Designing a nanobody against an AIG1-type G domain

The target is an AIG1-type G domain-containing protein from Cyprinoidei.

Target sequence (possibly one domain of the protein): MEEDLRIVLLGKTRSGKSSSGNTILGRNVFIVSNYAGPTTRQCLKERTTTGANDISVIDTPGLFHTAMSEKHLKAEIEKSLQMSAPGAHVFLLVIRLGRFTEEEKNTVKWIQENFGEDVKRFTMLLFTGADHLNKPLEEFLQENHELQTLVADYEGRYHAFNNVENNDQAQVNELLEKINNSVVEINKGYYTTEMFKKTQRKTFMIKLLKIIGVLTLTYVLYKKGRFWQKVTYICKQSY

Starting nanobody, numbered sequentially along the chain: QVQLQESGGGLVQAGGSLRLSCAASGNTLSTSVMGWYRQAPGKEREFVAAIPWDGSTKYADSVKGRFTISRDNAKNTVYLQMNSLKPEDTAVYYCASLVGTYWGQGTQVTVSS

Predicted structure:
Amino acid sequence: MEEDLRIVLLGKTRSGKSSSGNTILGRNVFIVSNYAGPTTRQCLKERTTTGANDISVIDTPGLFHTAMSEKHLKAEIEKSLQMSAPGAHVFLLVIRLGRFTEEEKNTVKWIQENFGEDVKRFTMLLFTGADHLNKPLEEFLQENHELQTLVADYEGRYHAFNNVENNDQAQVNELLEKINNSVVEINKGYYTTEMFKKTQRKTFMIKLLKIIGVLTLTYVLYKKGRFWQKVTYICKQSY
Amino acid sequence: QVQLQESGGGLVQAGGSLRLSCAASGNTLSTSVMGWYRQAPGKEREFVAAIPWDGSTKYADSVKGRFTISRDNAKNTVYLQMNSLKPEDTAVYYCASLVGTYWGQGTQVTVSS
Repeated sequence: MEEDLRIVLLGKTRSGKSSSGNTILGRNVFIVSNYAGPTTRQCLKERTTTGANDISVIDTPGLFHTAMSEKHLKAEIEKSLQMSAPGAHVFLLVIRLGRFTEEEKNTVKWIQENFGEDVKRFTMLLFTGADHLNKPLEEFLQENHELQTLVADYEGRYHAFNNVENNDQAQVNELLEKINNSVVEINKGYYTTEMFKKTQRKTFMIKLLKIIGVLTLTYVLYKKGRFWQKVTYICKQSY
Repeated sequence: QVQLQESGGGLVQAGGSLRLSCAASGNTLSTSVMGWYRQAPGKEREFVAAIPWDGSTKYADSVKGRFTISRDNAKNTVYLQMNSLKPEDTAVYYCASLVGTYWGQGTQVTVSS
């Protein structure tokens, strides 16, 4: 039987991504590492065991994982999308509060470039680490201009998890309500493996055209260089 | 807290223009990311446009090229210029703070064919 909701988790290594998956499922099924020990290297799909809501969560390798090439990461993402067949209803882009560094910004940029423009409308931001704040979440966000821009870019679609108490059903139910109202009911569809592959082909073609452009410019400058060398030589020969 | 008051709605013919305003009062940090949403009868409230305080703009695909969001920080006011209006744009338009849960009361925009 097809799931009611298929969630794909995305995020940088150590963002709280796998912990958030455990919180959503209400059980510890995804491996969580606090240090340089084992980290998620392969996508893994887990499903709710209750009959009321049929939810699947697909955990992915952390972005910018030092033990994984970009090619290997893209292959695992494609596998995660296949596991979410016929497609992912929502991506949760997991971001740990307290630091929004160049690495987190590069993660956001990488997702948009590699999943395509359409991925945003299927994506909700999930902030982790709210339990470490000395102030309300909204006050923290309002004081951080880069996070404000990020929230605007995702059209106000965000939620926060306290993963220390991963059996807190209130925060999970609130997340599911937000997903339904701001993503599922608006889109009435899902992000497919074909959409990802289309973006990969488009990105490859753009890269190819840039290489052709560089080679063409290099040839033109080479021809101009030979022209000026020829002019210089002629000038030197005149008496 | 933050109070948001929309104005400028009304009845307009298709192809016409309308300018909505949203006056914000209260904590200026709470107005750092402002935007507009709309809700047609029987539909979910949908995103229209947003403007963070740095002035960058974001638009829903359905309004790109027709609507322009702007802000006047001296007046603490956000605007939505709506051009080339279509009957499909008929809705209650809500001003909102995108960070947090602050909403205005809404202003009705009706586009007649």

All structures here are computed, and every reported effect on binding comes from a calculation rather than an experiment.

1. The starting nanobody is the first template, the design a variant is built on and compared with. In its CDR3, Gly100 makes a backbone hydrogen bond to the target's Tyr158. What does Gly100→Asn do? Prediction: The mutation is expected to reduce affinity sharply, and the model finds no reliable placement for the nanobody. Glycine fits tight spaces and allows unusual backbone angles, and this loop may need one of those properties.

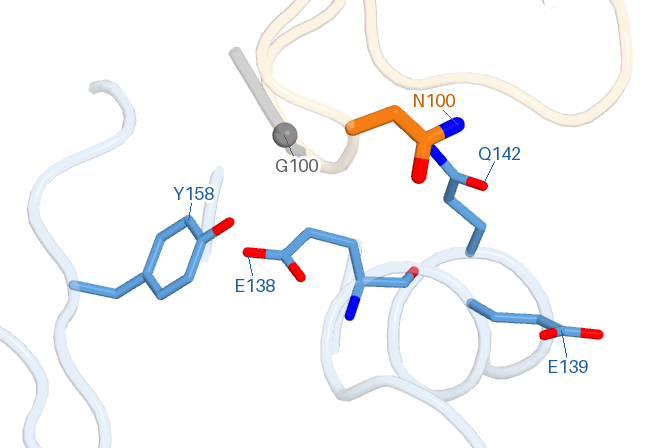
Gly100→Asn, overlaid on the template's pose near target Glu138, Gln142 and Tyr158, with the old side chain gray, the new one orange and target residues blue. These views use one predicted model apiece and draw its polar contacts as dashes; a bond that most other predictions lack is treated as absent in the text.

2. Nearby in CDR3, Leu98 rests against the target's Gly156. How does Leu98→Glu fare? Prediction: It ranks far lower, with no dependable binding geometry. Leucine can cover the exposed backbone of a glycine, whereas glutamate is costly to shield from water and might also be repelled by the target's Glu155.

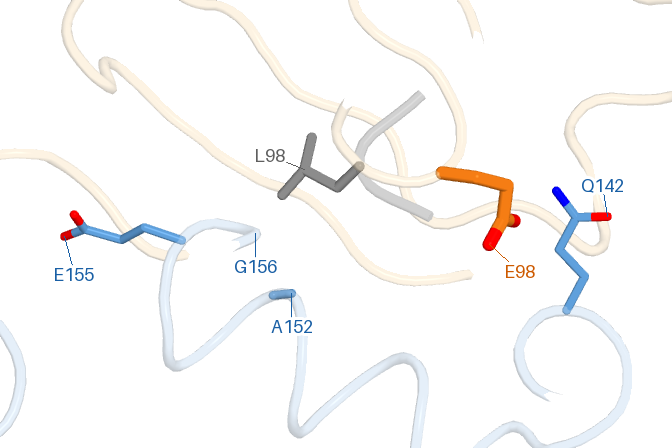
Leu98→Glu, overlaid on the template's pose near target Ala152, Glu155 and Gly156.

3. Leu98 covers target Gly156, while its neighbor Val99 sits against target Glu138, Leu141, Gln142 and Val151 and hydrogen-bonds to Gln142 through its backbone. What follows from Leu98→Arg + Val99→Arg? Prediction: The predicted effect is strongly negative, and the complex cannot be modelled with confidence. Long, charged side chains probably suit this partly nonpolar patch poorly despite the acidic residues around it, though the two mutations cannot be judged separately.

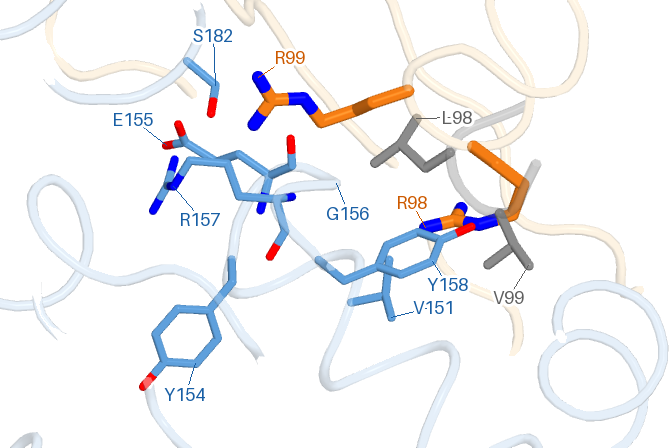
Leu98→Arg + Val99→Arg, overlaid on the template's pose near target Val151, Glu155, Gly156 and Tyr158.

4. In CDR2, Asp54 only grazes the target's Thr149, and Ser56 has no consistent contact. Where does Asp54→Glu + Ser56→Tyr land? Prediction: This variant comes out far behind in the prediction, without a trustworthy pose. Such sparse original contacts do not explain the loss, although a change in the shape of the CDR2 turn is one possibility.

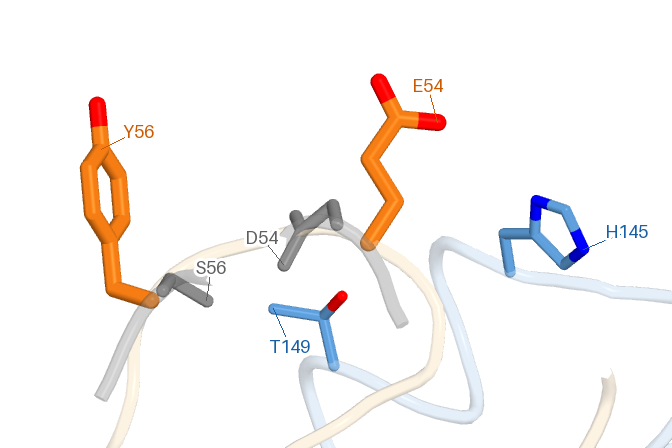
Asp54→Glu + Ser56→Tyr, with target His145 and Thr149.

5. Ser32 in CDR1 brushes the target's Gln142 and Gln148, while Ser56 in CDR2 makes no lasting contact. What is the effect of Ser32→Tyr + Ser56→His? Prediction: The pair is expected to hurt a great deal, and the nanobody's placement becomes uncertain. This variant and the previous one both put a ring at position 56, which casts suspicion on that site, but neither isolates it.

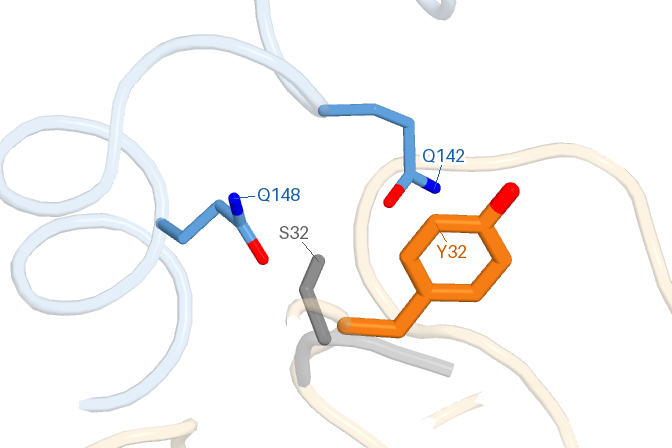
Ser32→Tyr, with target Gln142 and Gln148.

6. Leu29, also in CDR1, makes only glancing contact with the target's Gln142. How does Leu29→Phe compare? Prediction: It ranks much lower and yields no convincing complex. That faint contact offers little explanation. Leucine may instead help support CDR1 in a way that a rigid ring cannot.

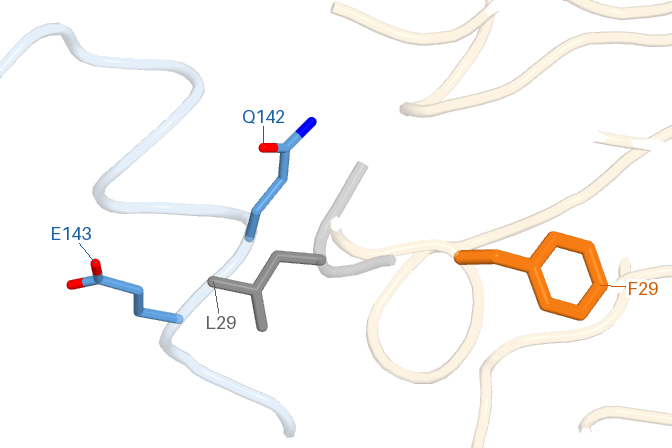
Leu29→Phe, overlaid on the template's pose near target Gln142 and Glu143.

7. Thr101 in CDR3 has no regular contact with the target. What happens with Thr101→Asp? Prediction: The mutation is expected to enhance affinity, and this variant becomes the template. Aspartate makes no consistent contact either, so the contacts do not account for the gain. An indirect effect on the conformation of CDR3 is conceivable.

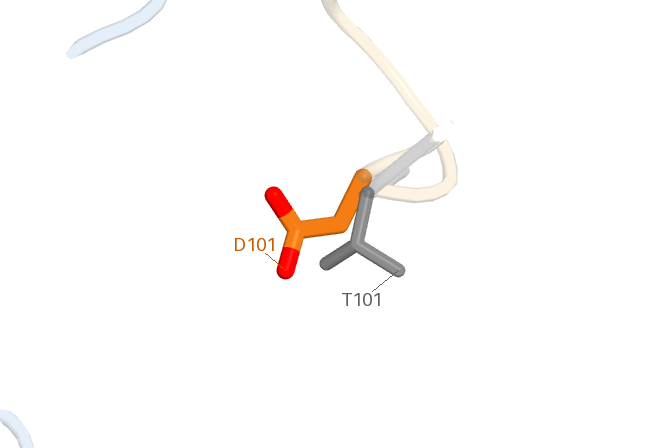
Thr101→Asp, with no target residue close enough to be drawn.

8. Ser32 in CDR1 still lies just within reach of target Gln142 and Gln148. What does Ser32→Trp bring? Prediction: The predicted effect is positive, and Trp32 joins Asp101 in the template. The indole lies against Gln142, while the nanobody's Trp53 loses its hydrogen bond to target His145. A broad ring covers a glutamine side chain much better than serine can, which probably outweighs the lost bond. Bulk at position 32 is therefore unlikely to be the whole explanation for variant 5.

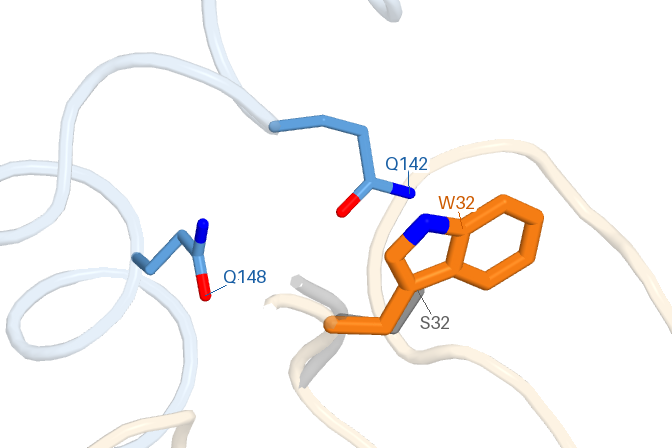
Ser32→Trp, with target Gln142 and Gln148.

9. In this template, the nanobody's Gly100 only skims target Glu138 and Tyr158. How does Gly100→Asn do in this setting? Prediction: The variant comes out far behind in the prediction. Asn100 does form a hydrogen bond to target Gln142, but a new bond need not be a net gain. It may cost more in loop strain or crowding than it returns.

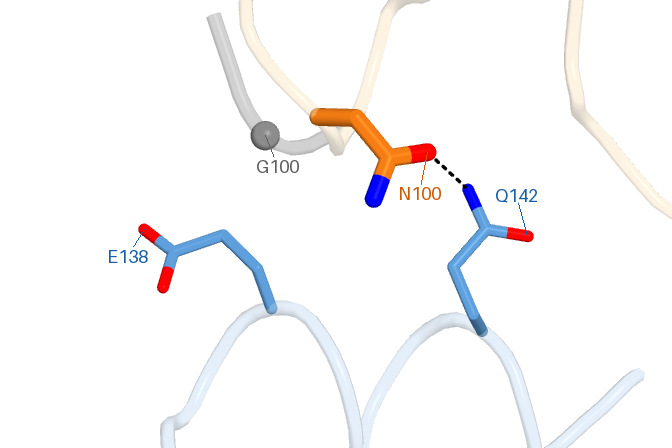
Gly100→Asn, with target Glu138 and Gln142.

10. The nanobody's Leu98 now meets target Ala152 as well as Gly156, and Val99 keeps its contacts with Glu138, Leu141, Gln142 and Val151. What comes of Leu98→Phe + Val99→Phe? Prediction: A large drop in affinity is expected, with no reliable pose. Both side chains remain hydrophobic, so the likely trouble is their size and shape, though either ring could be responsible.

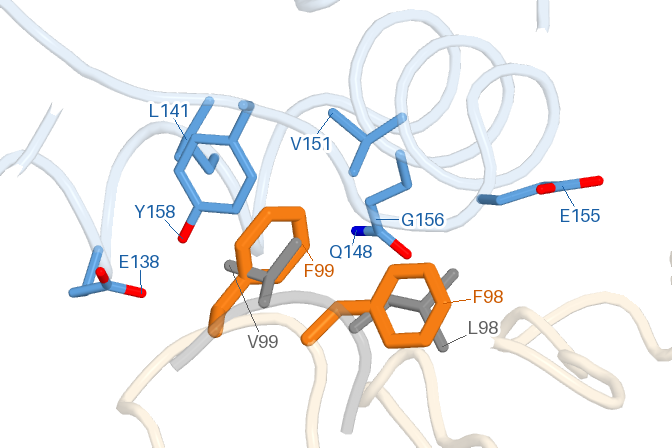
Leu98→Phe + Val99→Phe, with target residues including Leu141, Val151, Gly156 and Tyr158.

11. Val33 in CDR1 leans on the target's Gln148, and Val99 in CDR3 occupies the patch around target Leu141 and Val151. How does Val33→Trp + Val99→Asp rank? Prediction: It ranks far lower, and the model cannot settle on a binding mode. Aspartate would bring a charge against nonpolar side chains and close to target Glu138, while tryptophan might be too large for position 33. Either could explain the result.

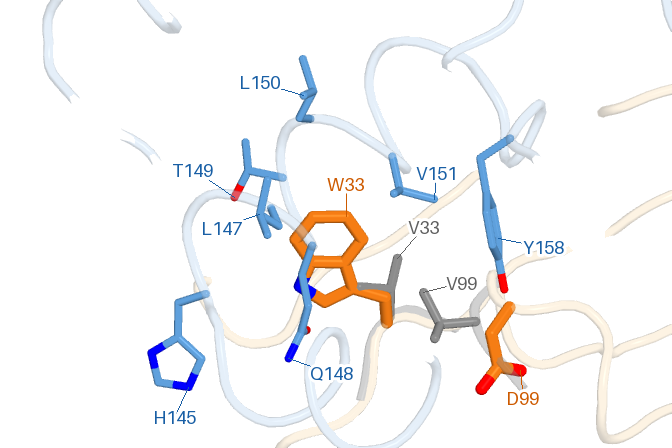
Val33→Trp + Val99→Asp, overlaid on the template's pose near target Gln148, Val151 and Tyr158.

12. The same two valines, one against target Gln148 and the other against the Leu141 and Val151 patch, can also be made smaller. What does Val33→Gly + Val99→Ala do? Prediction: This pair is expected to hurt severely, leaving the docking uncertain. Trimming both side chains presumably removes nonpolar contact and leaves gaps, but the share due to each is unknown.

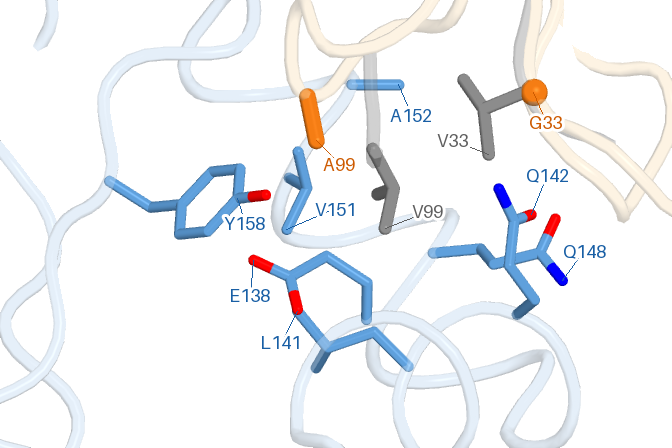
Val33→Gly + Val99→Ala, overlaid on the template's pose near target Leu141, Gln142, Gln148 and Val151.

13. The nanobody's Leu98 lies across target Ala152 and Gly156. What is the effect of Leu98→Phe on its own? Prediction: The predicted effect is strongly negative, again without a credible complex. This mutation alone is thus enough to produce a loss like that of variant 10. Since glutamate also fares badly here, the site seems to need leucine's shape as well as its nonpolar character.

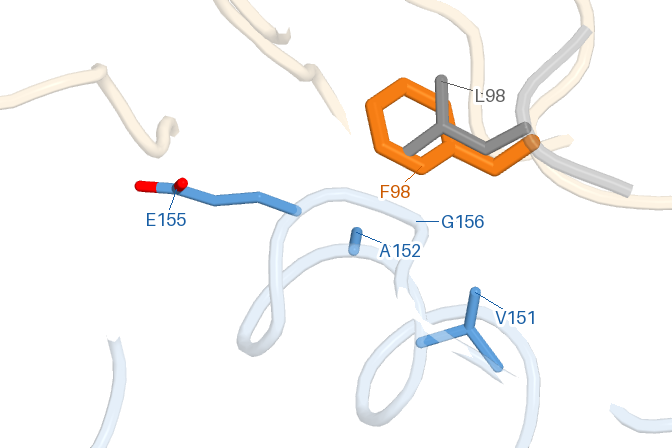
Leu98→Phe, with target Val151, Ala152, Glu155 and Gly156.

14. The nanobody's Val99 touches target Glu138, Leu141, Gln142 and Val151, with its backbone bonded to Gln142. How does Val99→Leu fare? Prediction: It comes out well behind in the prediction, by a large margin. Leu99 keeps Leu141 and Val151 and reaches Gln148, but it leaves Glu138 and Gln142, and its backbone bonds to target Tyr158 instead. Leu98 also loses touch with target Ala152. The longer side chain appears to shift the loop, suggesting a close fit to compact, beta-branched valine.

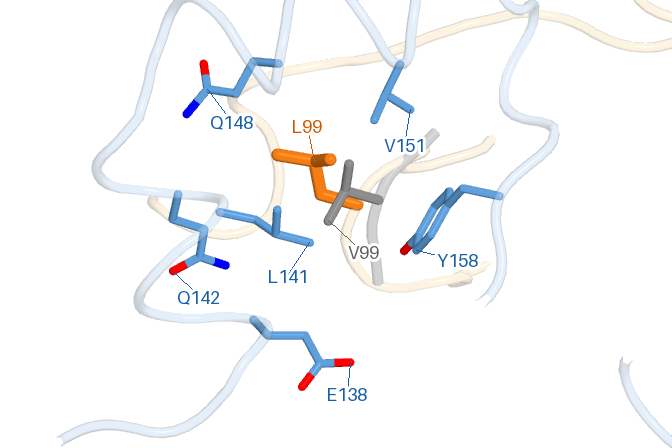
Val99→Leu, with target Glu138, Leu141, Gln142, Gln148, Val151 and Tyr158.

15. In CDR1, Thr31 makes a backbone hydrogen bond to the target's Gln148, and Val33 rests on the same residue. What follows from Thr31→Asn + Val33→Leu? Prediction: The pair is expected to help, and both mutations enter the template. Asn31 keeps the backbone bond, while Leu33 contacts target Gln148, Val151 and Ala152 and bonds to Gln142 through its backbone. Elsewhere, the nanobody's Trp53 gains a backbone hydrogen bond to Gln148 and its Ser97 gains a hydrogen bond to Gln142, although Leu98 loses contact with Ala152. Leucine's longer reach plausibly seats the nanobody more snugly on the helix, but neither mutation is tested alone.

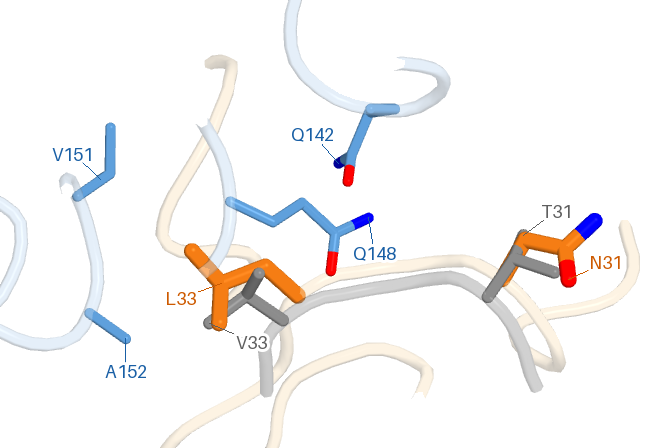
Thr31→Asn + Val33→Leu, with target Gln142, Gln148, Val151 and Ala152.

16. Lys58 in CDR2 lies against the target's Ala152 and forms a salt bridge with Asp153. What does Lys58→Arg do? Prediction: Expected affinity is essentially unchanged, and the template keeps lysine. Arginine preserves both interactions and adds some packing against Asp153. The positive charge that the two residues share probably matters more than their shape.

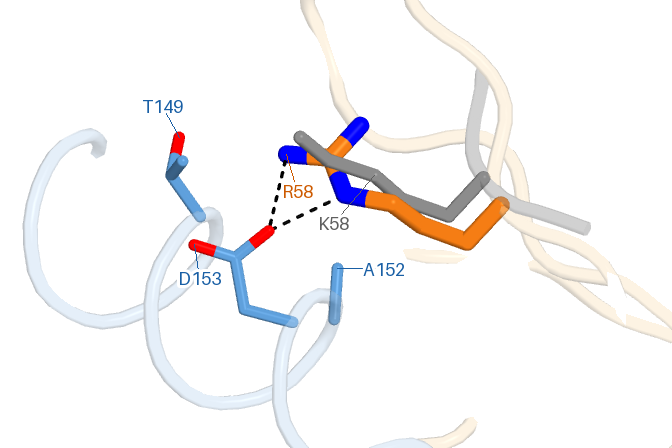
Lys58→Arg, with target Thr149, Ala152 and Asp153.

17. In the current template, the backbone of Gly100 hydrogen-bonds to target Tyr158. How does Gly100→Asn compare alongside the new CDR1? Prediction: It ranks lower, so glycine stays. Asn100 touches target Gln142 and hydrogen-bonds to it, the backbone bond to Tyr158 passes to the nanobody's Val99, and Lys58 gains packing against target Asp153. However, Leu98 comes away from target Gly156. Making room for a side chain seems to rearrange CDR3 at a net cost.

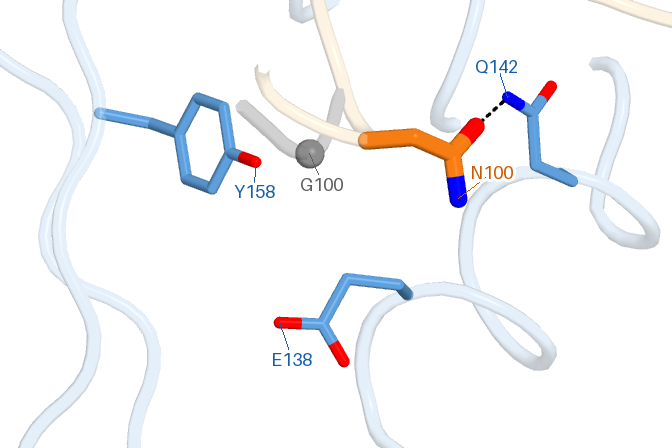
Gly100→Asn, with target Glu138, Gln142 and Tyr158.

The best design overall is variant 15, which carries Thr31→Asn + Ser32→Trp + Val33→Leu + Thr101→Asp. It ranks far higher than the starting nanobody, and its interface is predicted with confidence.

Final sequence: QVQLQESGGGLVQAGGSLRLSCAASGNTLSNWLMGWYRQAPGKEREFVAAIPWDGSTKYADSVKGRFTISRDNAKNTVYLQMNSLKPEDTAVYYCASLVGDYWGQGTQVTVSS

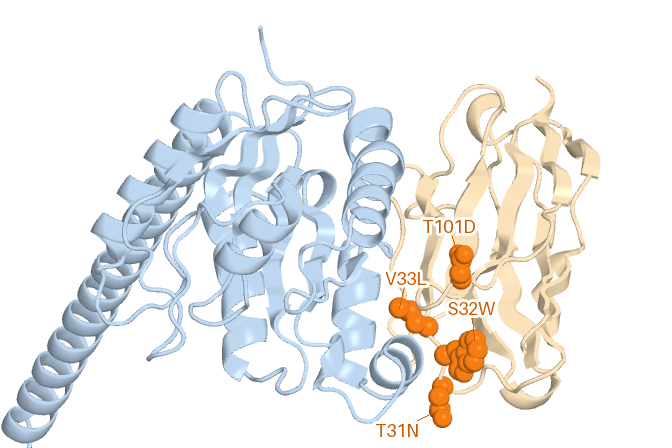
The whole final complex, with the target pale blue, the nanobody pale orange and the side chains that differ from the start shown as orange spheres.

For this target, the predictions favor a binder that covers the helical surface from Glu138 to Asp153 and the adjoining Glu155, Gly156 and Tyr158. Target Gln142 and Gln148 are the main hydrogen-bonding partners, often for the nanobody's backbone. In CDR1, the predictions favor tryptophan at 32 against Gln142, and leucine at 33 against Gln148, Val151 and Ala152, the latter tested only together with Asn31. In CDR2, Trp53 lies along target His145 and Gln148, and either lysine or arginine at 58 pairs with target Asp153. The framework contributes too, with Tyr37 and Phe47 at target Glu155 and Glu44 against target Asn181 and Glu185, though none of these is varied.

In CDR3, the predictions favor keeping Leu98 over target Gly156, compact Val99 beside target Leu141, and Gly100 for its backbone bond to target Tyr158. Ser97 adds a hydrogen bond to Gln142, and aspartate is preferred at 101 for reasons the contacts do not show. The changes to avoid are a charged or aromatic residue at 98, even the modest step to leucine at 99, asparagine at 100 and phenylalanine at 29. Rings at 56, tryptophan or glycine at 33, and the other replacements at 99 also call for caution, although they appear only in paired mutations.